The target was a bacterial toxin of the RelE/ParE family, from a type II toxin-antitoxin system of Bacteroidota.

Target sequence: MEKVVKKVIYSSKFFNDLQTIYLYGYEALGSTIADIFQEKILHLTYGLSYQSYLYPECRHLATKTQIYRNIILDDYLIIYRIKSTKIKVLRVLHGSRKIKTIKAVKKIKTK

Starting nanobody, numbered sequentially along the chain: EVQLVESGGGLVQAGGSLRLSCVASGITIKGVAMAWYRQPPGNERDWVATISRTLPIEADSVKGRFTVSRDNAKNTLYLQMNSLEPEDTATYYCWDWRHQIWGQGTLVTVSS

A model of the two together, with the target as the first chain:
Amino acid sequence: MEKVVKKVIYSSKFFNDLQTIYLYGYEALGSTIADIFQEKILHLTYGLSYQSYLYPECRHLATKTQIYRNIILDDYLIIYRIKSTKIKVLRVLHGSRKIKTIKAVKKIKTK
Amino acid sequence: EVQLVESGGGLVQAGGSLRLSCVASGITIKGVAMAWYRQPPGNERDWVATISRTLPIEADSVKGRFTVSRDNAKNTLYLQMNSLEPEDTATYYCWDWRHQIWGQGTLVTVSS
């Protein structure tokens, strides 16, 4: 069986989110734990190249083809989008964020 | 003293190439997540590329044109920029995730 491997790309908003999360973790738990959490997020997202359909649809971004999905890690949602040849990692948000903020993810450019 | 010093910026015509360097002193960058950001004139600082402890990752808008890398022996982070466009005009900053520090920035101007 031939596996389809898709290119993983990242939005700048994702890395802005990640910077905020890192700082928060650094202040609360110290640099060692913040480093580990950051690297875990990056490895999980990079692994989407071969397991993008493993994770559930993002419930606030429902579509007929279920292209918006999320990895749930602790209280965070890592939101990504599946396209024919690419996976785009869009945001990493605390799960309690307002629905409006989550729905705005659809406006992130796919370039 | 801990600092990051960027260099390699300048004026270049569209389609050209530049290689930016970020030399770290007072810390080692081996095993540390590092990043490049850029701030276009009159705009917010925007992510360009990250090199994690294990993975290089570039923004989609620059992927295929820019490559982030590191030379641990020289304690230096690099950004190789090819096929430059006027929209790439910005001050480019090096960022150290572990120590939460920015470099001073290096200006890249791409003329049409």

All structures and effects described here were predicted by computation, and none was measured in the laboratory.

The first variant of the nanobody was Ala33→Thr/Ser52→Tyr/Trp97→His. Ala33 in CDR1 had grazed the toxin's Gln38, Ser52 in CDR2 had hydrogen-bonded to its Glu39, and Trp97 in CDR3 had lain against its Leu18, Gln19, Tyr22 and Gln38. The variant ranked worse than the starting design, which remained the reference. No reliable binding geometry emerged, so both a smaller ring at 97 and crowding at 52 were possible causes.

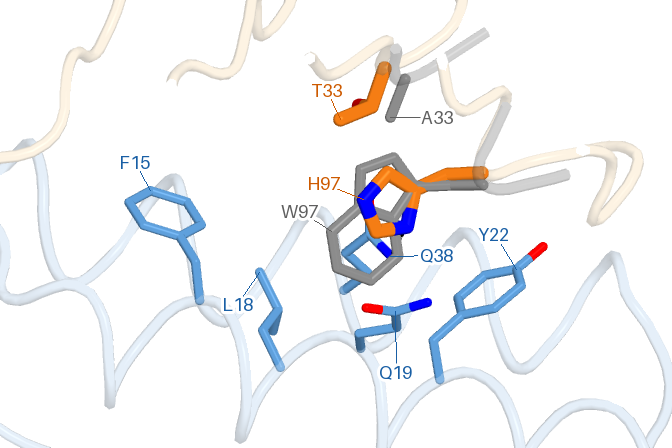
Trp97→His and Ala33→Thr near the toxin's Leu18, Gln19, Tyr22 and Gln38, with old side chains gray, new ones orange and toxin residues blue. Dashes in these pictures mark polar contacts in a single prediction; the text goes by what most predictions agree on, which may be fewer bonds.

Leu55→Glu replaced a CDR2 side chain that rested on His43 and Tyr46 of the toxin. The modelled interaction got weaker, and the nanobody's placement became uncertain. A carboxylate is costly to strip of water and was probably a poor substitute for leucine against these rings.

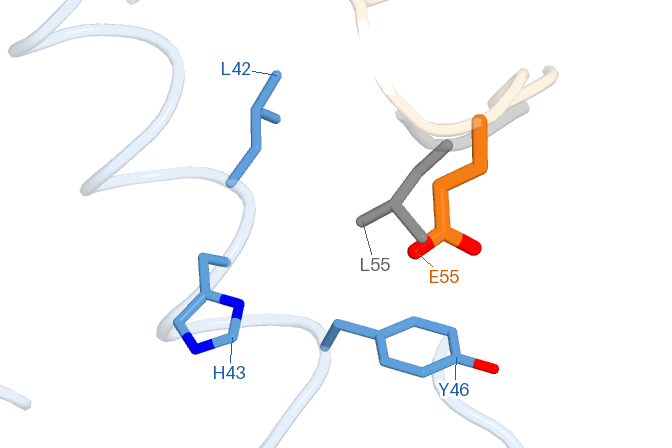
Leu55→Glu beside the toxin's Leu42, His43 and Tyr46.

Thr50→Ser/Leu55→Asn/Arg98→Leu combined another substitution of that leucine with mutations of Thr50 in CDR2, which touched the toxin's Phe15, and Arg98 in CDR3, which met its Ser31 and formed a salt bridge with its Asp35. This was predicted to be harmful and yielded no dependable complex. Nonpolar surface and a complementary charge had been removed together, so their effects could not be separated.

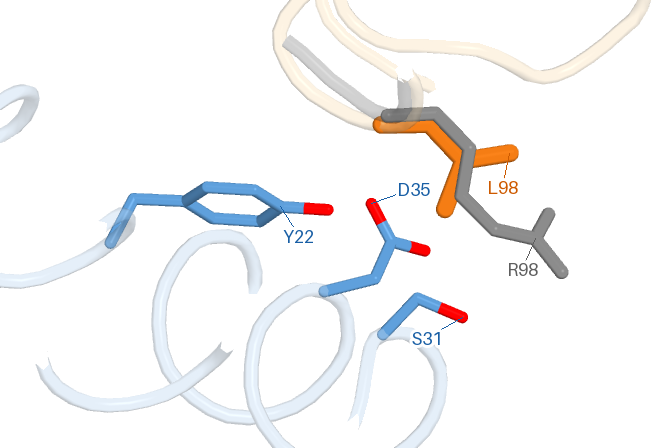
Arg98→Leu with Tyr22, Ser31 and Asp35 of the toxin.

Trp97→Val, on its own, altered the residue that spanned the toxin's Leu18, Gln19, Tyr22 and Gln38 and whose backbone hydrogen-bonded to Tyr22. It ranked worse, with no well-defined docking. Hydrophobicity alone was apparently insufficient, as a short, branched side chain cannot cover the same surface as a broad ring.

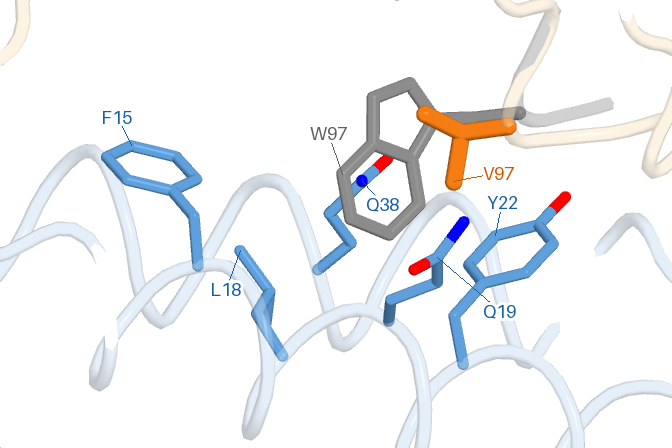
Trp97→Val, overlaid on the reference pose, among the toxin's Phe15, Leu18, Gln19, Tyr22 and Gln38.

Thr54→Ser trimmed a methyl group from a CDR2 residue that hydrogen-bonded to the toxin's Glu39 and His43. The mutation was predicted to be harmless but brought no gain and was not kept. Serine retains a hydroxyl, although the model was too uncertain to show whether the bonds survived.

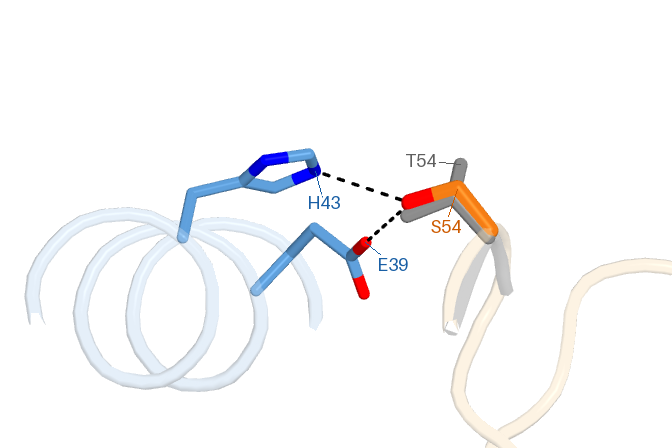
Thr54→Ser next to Glu39 and His43 of the toxin.

In Leu55→His/Ile57→Ser/Arg98→Lys, the original residues had contacted the toxin's His43 and Tyr46, its Tyr10 and Phe15, and its Ser31 and Asp35, respectively. The modelled interaction weakened, and no trustworthy pose was found. Lysine preserved the positive charge, but that did not suffice in a variant that also made two hydrophobic CDR2 positions more polar.

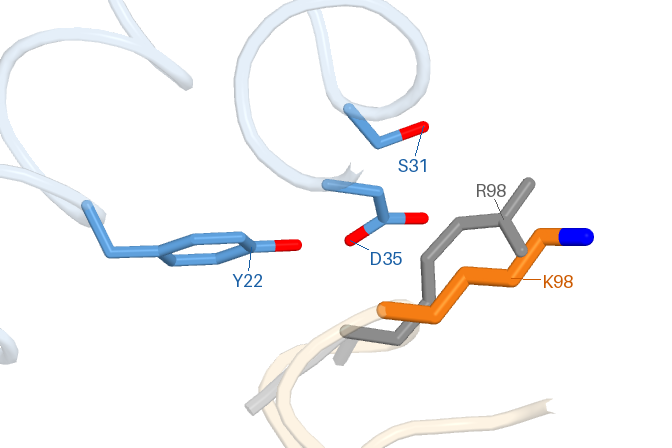
Arg98→Lys near the toxin's Tyr22, Ser31 and Asp35.

Lys30→Ser/Ile57→Val/Trp97→Phe changed a CDR1 lysine with no lasting toxin contact, the isoleucine on the toxin's Tyr10 and Phe15, and the large CDR3 ring. The ranking hardly moved, and the reference stood. Val57 still reached both aromatic residues, while Phe97 kept the toxin's Gln19, Tyr22 and Gln38 but lost Leu18 and the backbone hydrogen bond. The nanobody's Gln100 also slipped off the toxin's Tyr22. Conserving the chemical character at 57 and 97 seemed to preserve enough of the fit.

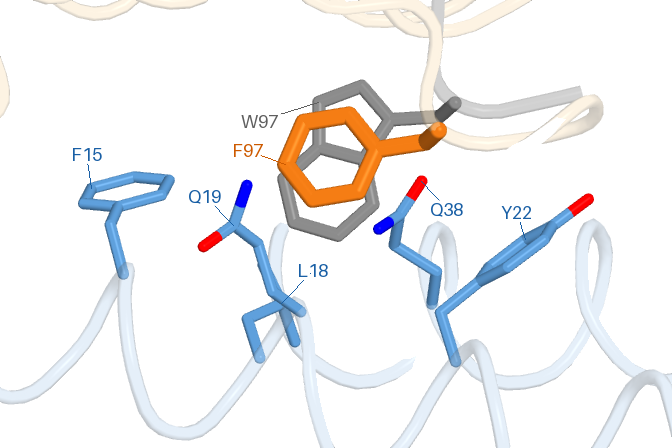
Trp97→Phe amid Phe15, Leu18, Gln19, Tyr22 and Gln38 of the toxin.

Next came Ala33→Gly/Thr54→Ile/Arg98→His, affecting the light touch on the toxin's Gln38, the hydrogen bonds to its Glu39 and His43, and the salt bridge to its Asp35. This variant ranked about level with the reference and was set aside. Its geometry was unresolved, but since isoleucine has no hydroxyl, the side-chain hydrogen bonds at 54 may have been dispensable.

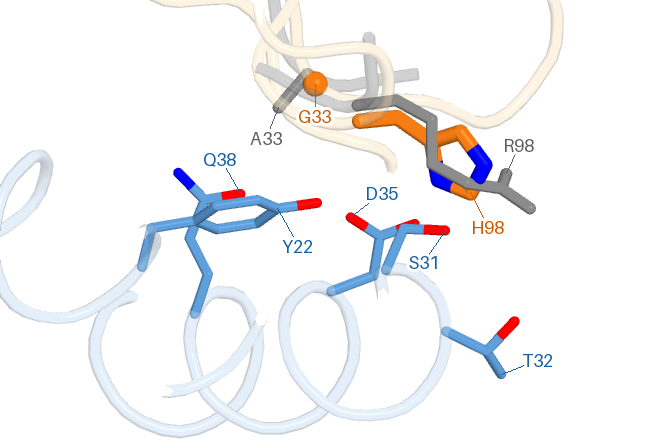
Arg98→His and Ala33→Gly with the toxin's Tyr22, Ser31, Asp35 and Gln38.

Ser52→Tyr/Trp97→Tyr/Gln100→Phe replaced the serine bonded to the toxin's Glu39, the tryptophan beside its Gln19 and Tyr22, and a CDR3 glutamine lying against its Tyr22 and Leu23. The combination was predicted to be harmful, and the complex could not be modelled with confidence. Tyr52 had now appeared in two poorer variants, hinting at limited room there, although it was never tested alone.

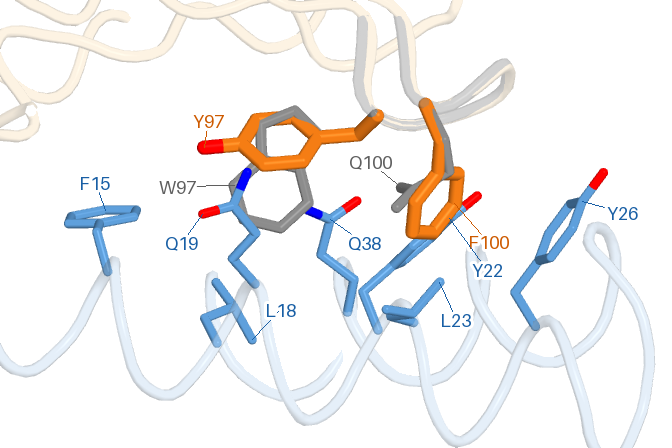
Trp97→Tyr and Gln100→Phe, superimposed on the reference pose, near the toxin's Gln19, Tyr22, Leu23 and Tyr26.

Gln100→Ile changed only that glutamine on the toxin's Tyr22 and Leu23. The modelled interaction got stronger, and this variant became the reference. Ile100 kept both neighbors and also reached the toxin's Tyr26. An aliphatic side chain probably suited this largely nonpolar patch by burying more of it.

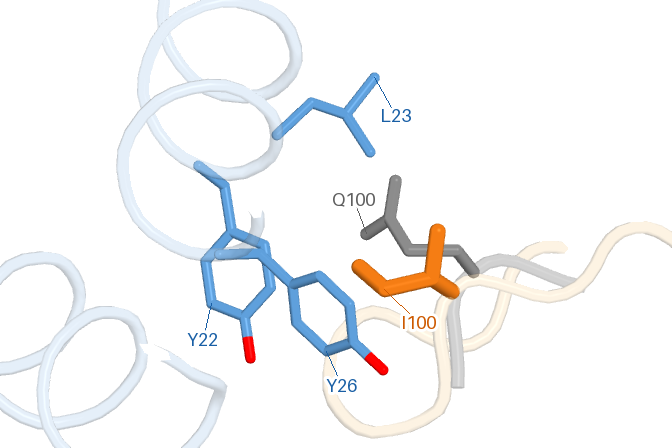
Gln100→Ile against Tyr22, Leu23 and Tyr26 of the toxin.

Leu55→Tyr/Ile57→Thr/Arg98→His was built on that design, in which Leu55 touched the toxin's Tyr46, Ile57 its Tyr10 and Leu42, and Arg98 its Ser31 and Asp35. The predicted effect was neutral, leaving the reference in place. Tyr55 lay against the toxin's His43 and Tyr46 and hydrogen-bonded to the former, Thr57 met Tyr10 and Phe15, and His98 formed a hydrogen bond to Asp35 in place of the salt bridge. Each replacement evidently offered a workable alternative, though gains and losses may have cancelled.

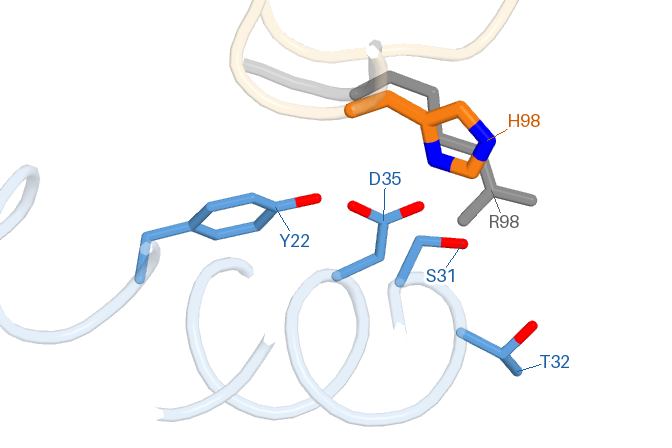
Arg98→His beside the toxin's Tyr22, Ser31, Thr32 and Asp35.

Leu55→Asn/Arg98→Tyr/Ile100→Ser involved the residues facing the toxin's Tyr46, its Ser31 and Asp35, and its Tyr22, Leu23 and Tyr26. It ranked far worse and gave no credible arrangement of the two proteins. Shedding hydrophobic contact in both loops along with the salt bridge was probably too much at once.

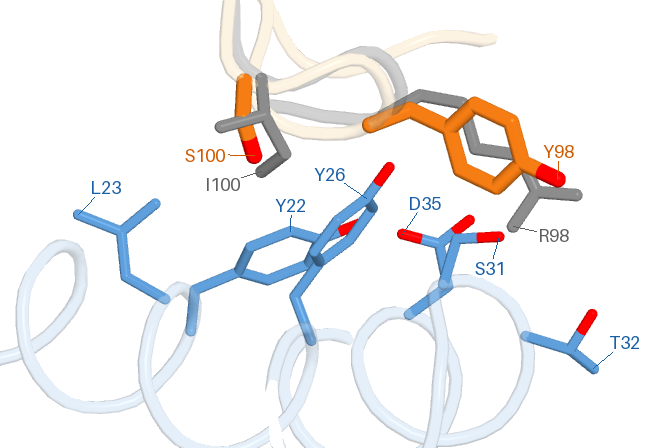
Arg98→Tyr and Ile100→Ser, laid over the reference pose, with the toxin's Tyr22, Leu23, Tyr26, Ser31 and Asp35.

Arg53→Pro/Trp97→Phe/Ile100→Gln restored the original glutamine while changing two other residues. Arg53 in CDR2 had leaned on the toxin's Glu39, Trp97 on its Phe15, Leu18, Gln19, Tyr22 and Gln38, and Ile100 on its Tyr22, Leu23 and Tyr26. The set was predicted to be helpful and was carried forward whole.

Pro53 only brushed Glu39, Phe97 retained Leu18, Gln19 and Gln38, and Gln100 touched Leu23 and hydrogen-bonded to the backbone of Gln19. Elsewhere, the nanobody's Tyr37 and Thr54 gained hydrogen bonds to the toxin's Gln19 and His43, respectively, and its Asp60 gained a salt bridge to the toxin's Lys7. Proline may have stiffened CDR2, or the smaller ring may have let the nanobody settle differently, but no single mutation could be credited.

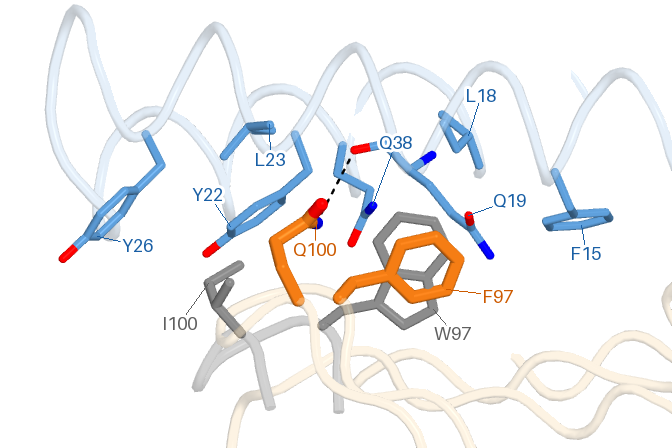
Trp97→Phe and Ile100→Gln near Leu18, Gln19, Tyr22, Leu23 and Gln38 of the toxin.

From this new reference, Ser52→Gln/Phe97→Asn/Arg98→Ser altered the hydrogen bond to the toxin's Glu39, the ring against its Leu18, Gln19 and Gln38, and the arginine contacting its Tyr22, Ser31 and Asp35. The modelled interaction became much weaker, with no settled binding mode. Small polar residues presumably could not replace the ring and charge of CDR3, and the longer side chain at 52 may have added to the loss.

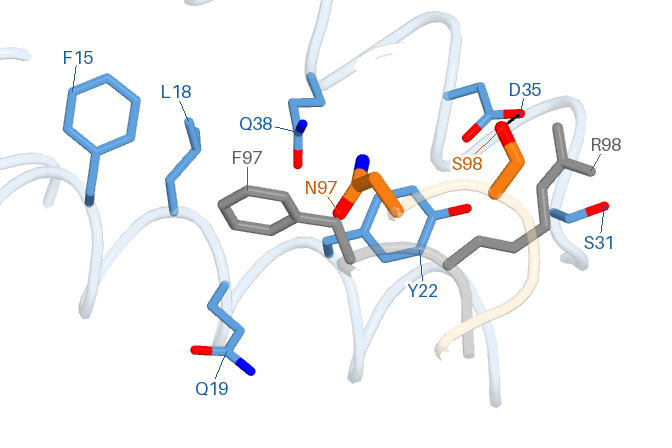
Phe97→Asn and Arg98→Ser with the toxin's Leu18, Gln19, Tyr22, Ser31, Asp35 and Gln38.

Ile57→Lys was a single mutation at the contact with the toxin's Tyr10 and Phe15. It ranked far worse, and the nanobody could no longer be placed reliably. Since valine and threonine had been tolerated in combinations, this patch seemed to suit a compact, β-branched residue, whereas lysine would bring a long chain and a charge that is costly to bury.

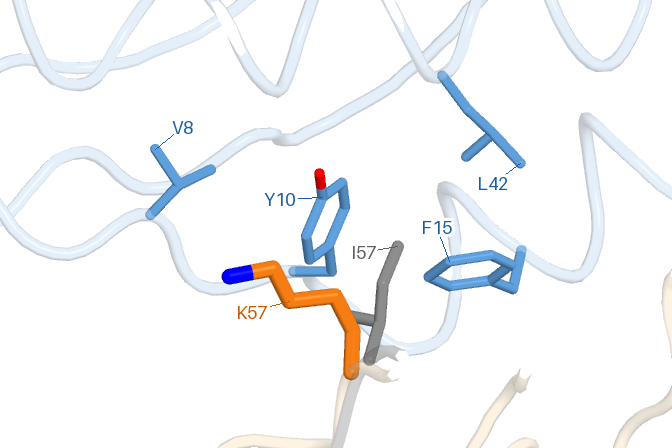
Ile57→Lys among Val8, Tyr10, Phe15 and Leu42 of the toxin.

Pro56→Ile changed a CDR2 residue that had no persistent contact with the toxin. The variant ranked far better and became the reference. Ile56 made no steady contact either, and the only gain was firmer contact between the nanobody's Pro53 and the toxin's Glu39. The contacts did not explain so large an effect. Releasing proline's backbone constraint may have helped the loop position the neighboring Leu55 and Ile57.

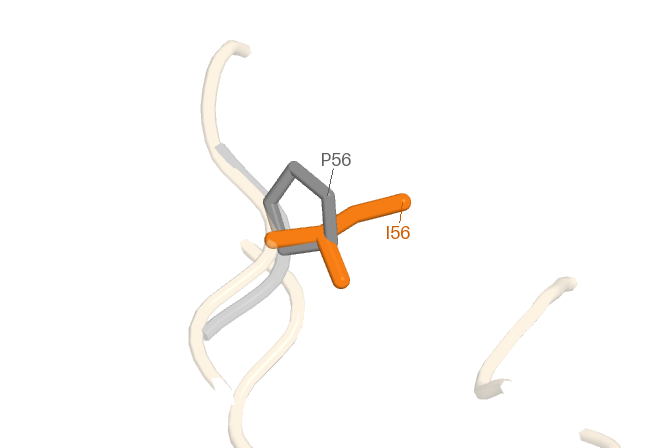
Pro56→Ile, with no toxin residue near enough to be drawn.

This variant was the best overall. It differed from the starting nanobody by Arg53→Pro/Pro56→Ile/Trp97→Phe, ranked far better than it, and had a confidently predicted interface.

Final sequence: EVQLVESGGGLVQAGGSLRLSCVASGITIKGVAMAWYRQPPGNERDWVATISPTLIIEADSVKGRFTVSRDNAKNTLYLQMNSLEPEDTATYYCWDFRHQIWGQGTLVTVSS

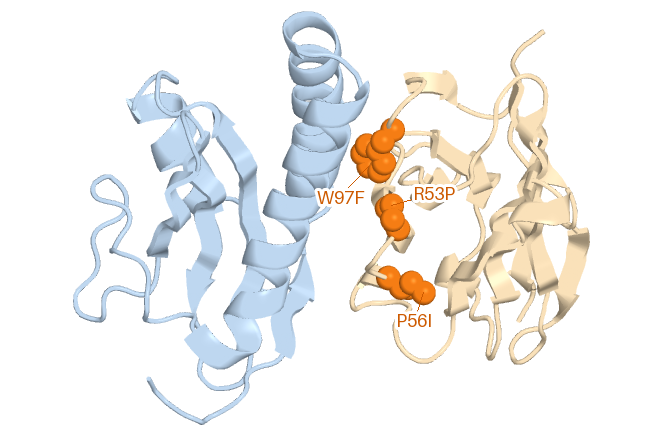
The final complex, with the toxin pale blue, the nanobody pale orange and the side chains that differ from the start as orange spheres.

Overall, the predictions favored a binder that covered the toxin's exposed nonpolar patches and paired with the polar groups around them. The toxin's Tyr10 and Phe15 were met by the nanobody's Trp47, Thr50 and Ile57, with a β-branched side chain preferred at 57. Its Leu42, His43 and Tyr46 suited leucine at 55, or possibly tyrosine. Its Leu18, Gln19 and Gln38 called for a hydrophobic aromatic ring at 97, either phenylalanine or tryptophan. At 100, beside the toxin's Leu23, both isoleucine and glutamine served, depending on the other residues present.

Among the polar contacts, the models favored retaining the small Ser52 opposite the toxin's Glu39 and arginine at 98 opposite its Asp35, with histidine a tolerated alternative at 98. Position 54 appeared more permissive. The framework residues Tyr37, Asp46 and Asp60 paired with the toxin's Gln19, Ser12, and Lys7 and Lys86, respectively, but were never varied. Within CDR2, the best-ranked design had proline at 53 and isoleucine at 56, suggesting that loop shape mattered alongside direct contact. The predictions argued most clearly against glutamate at 55, lysine at 57 and a small side chain at 97, and, on the evidence of combinations only, against small polar residues at 55 or 57 and bulk at 52.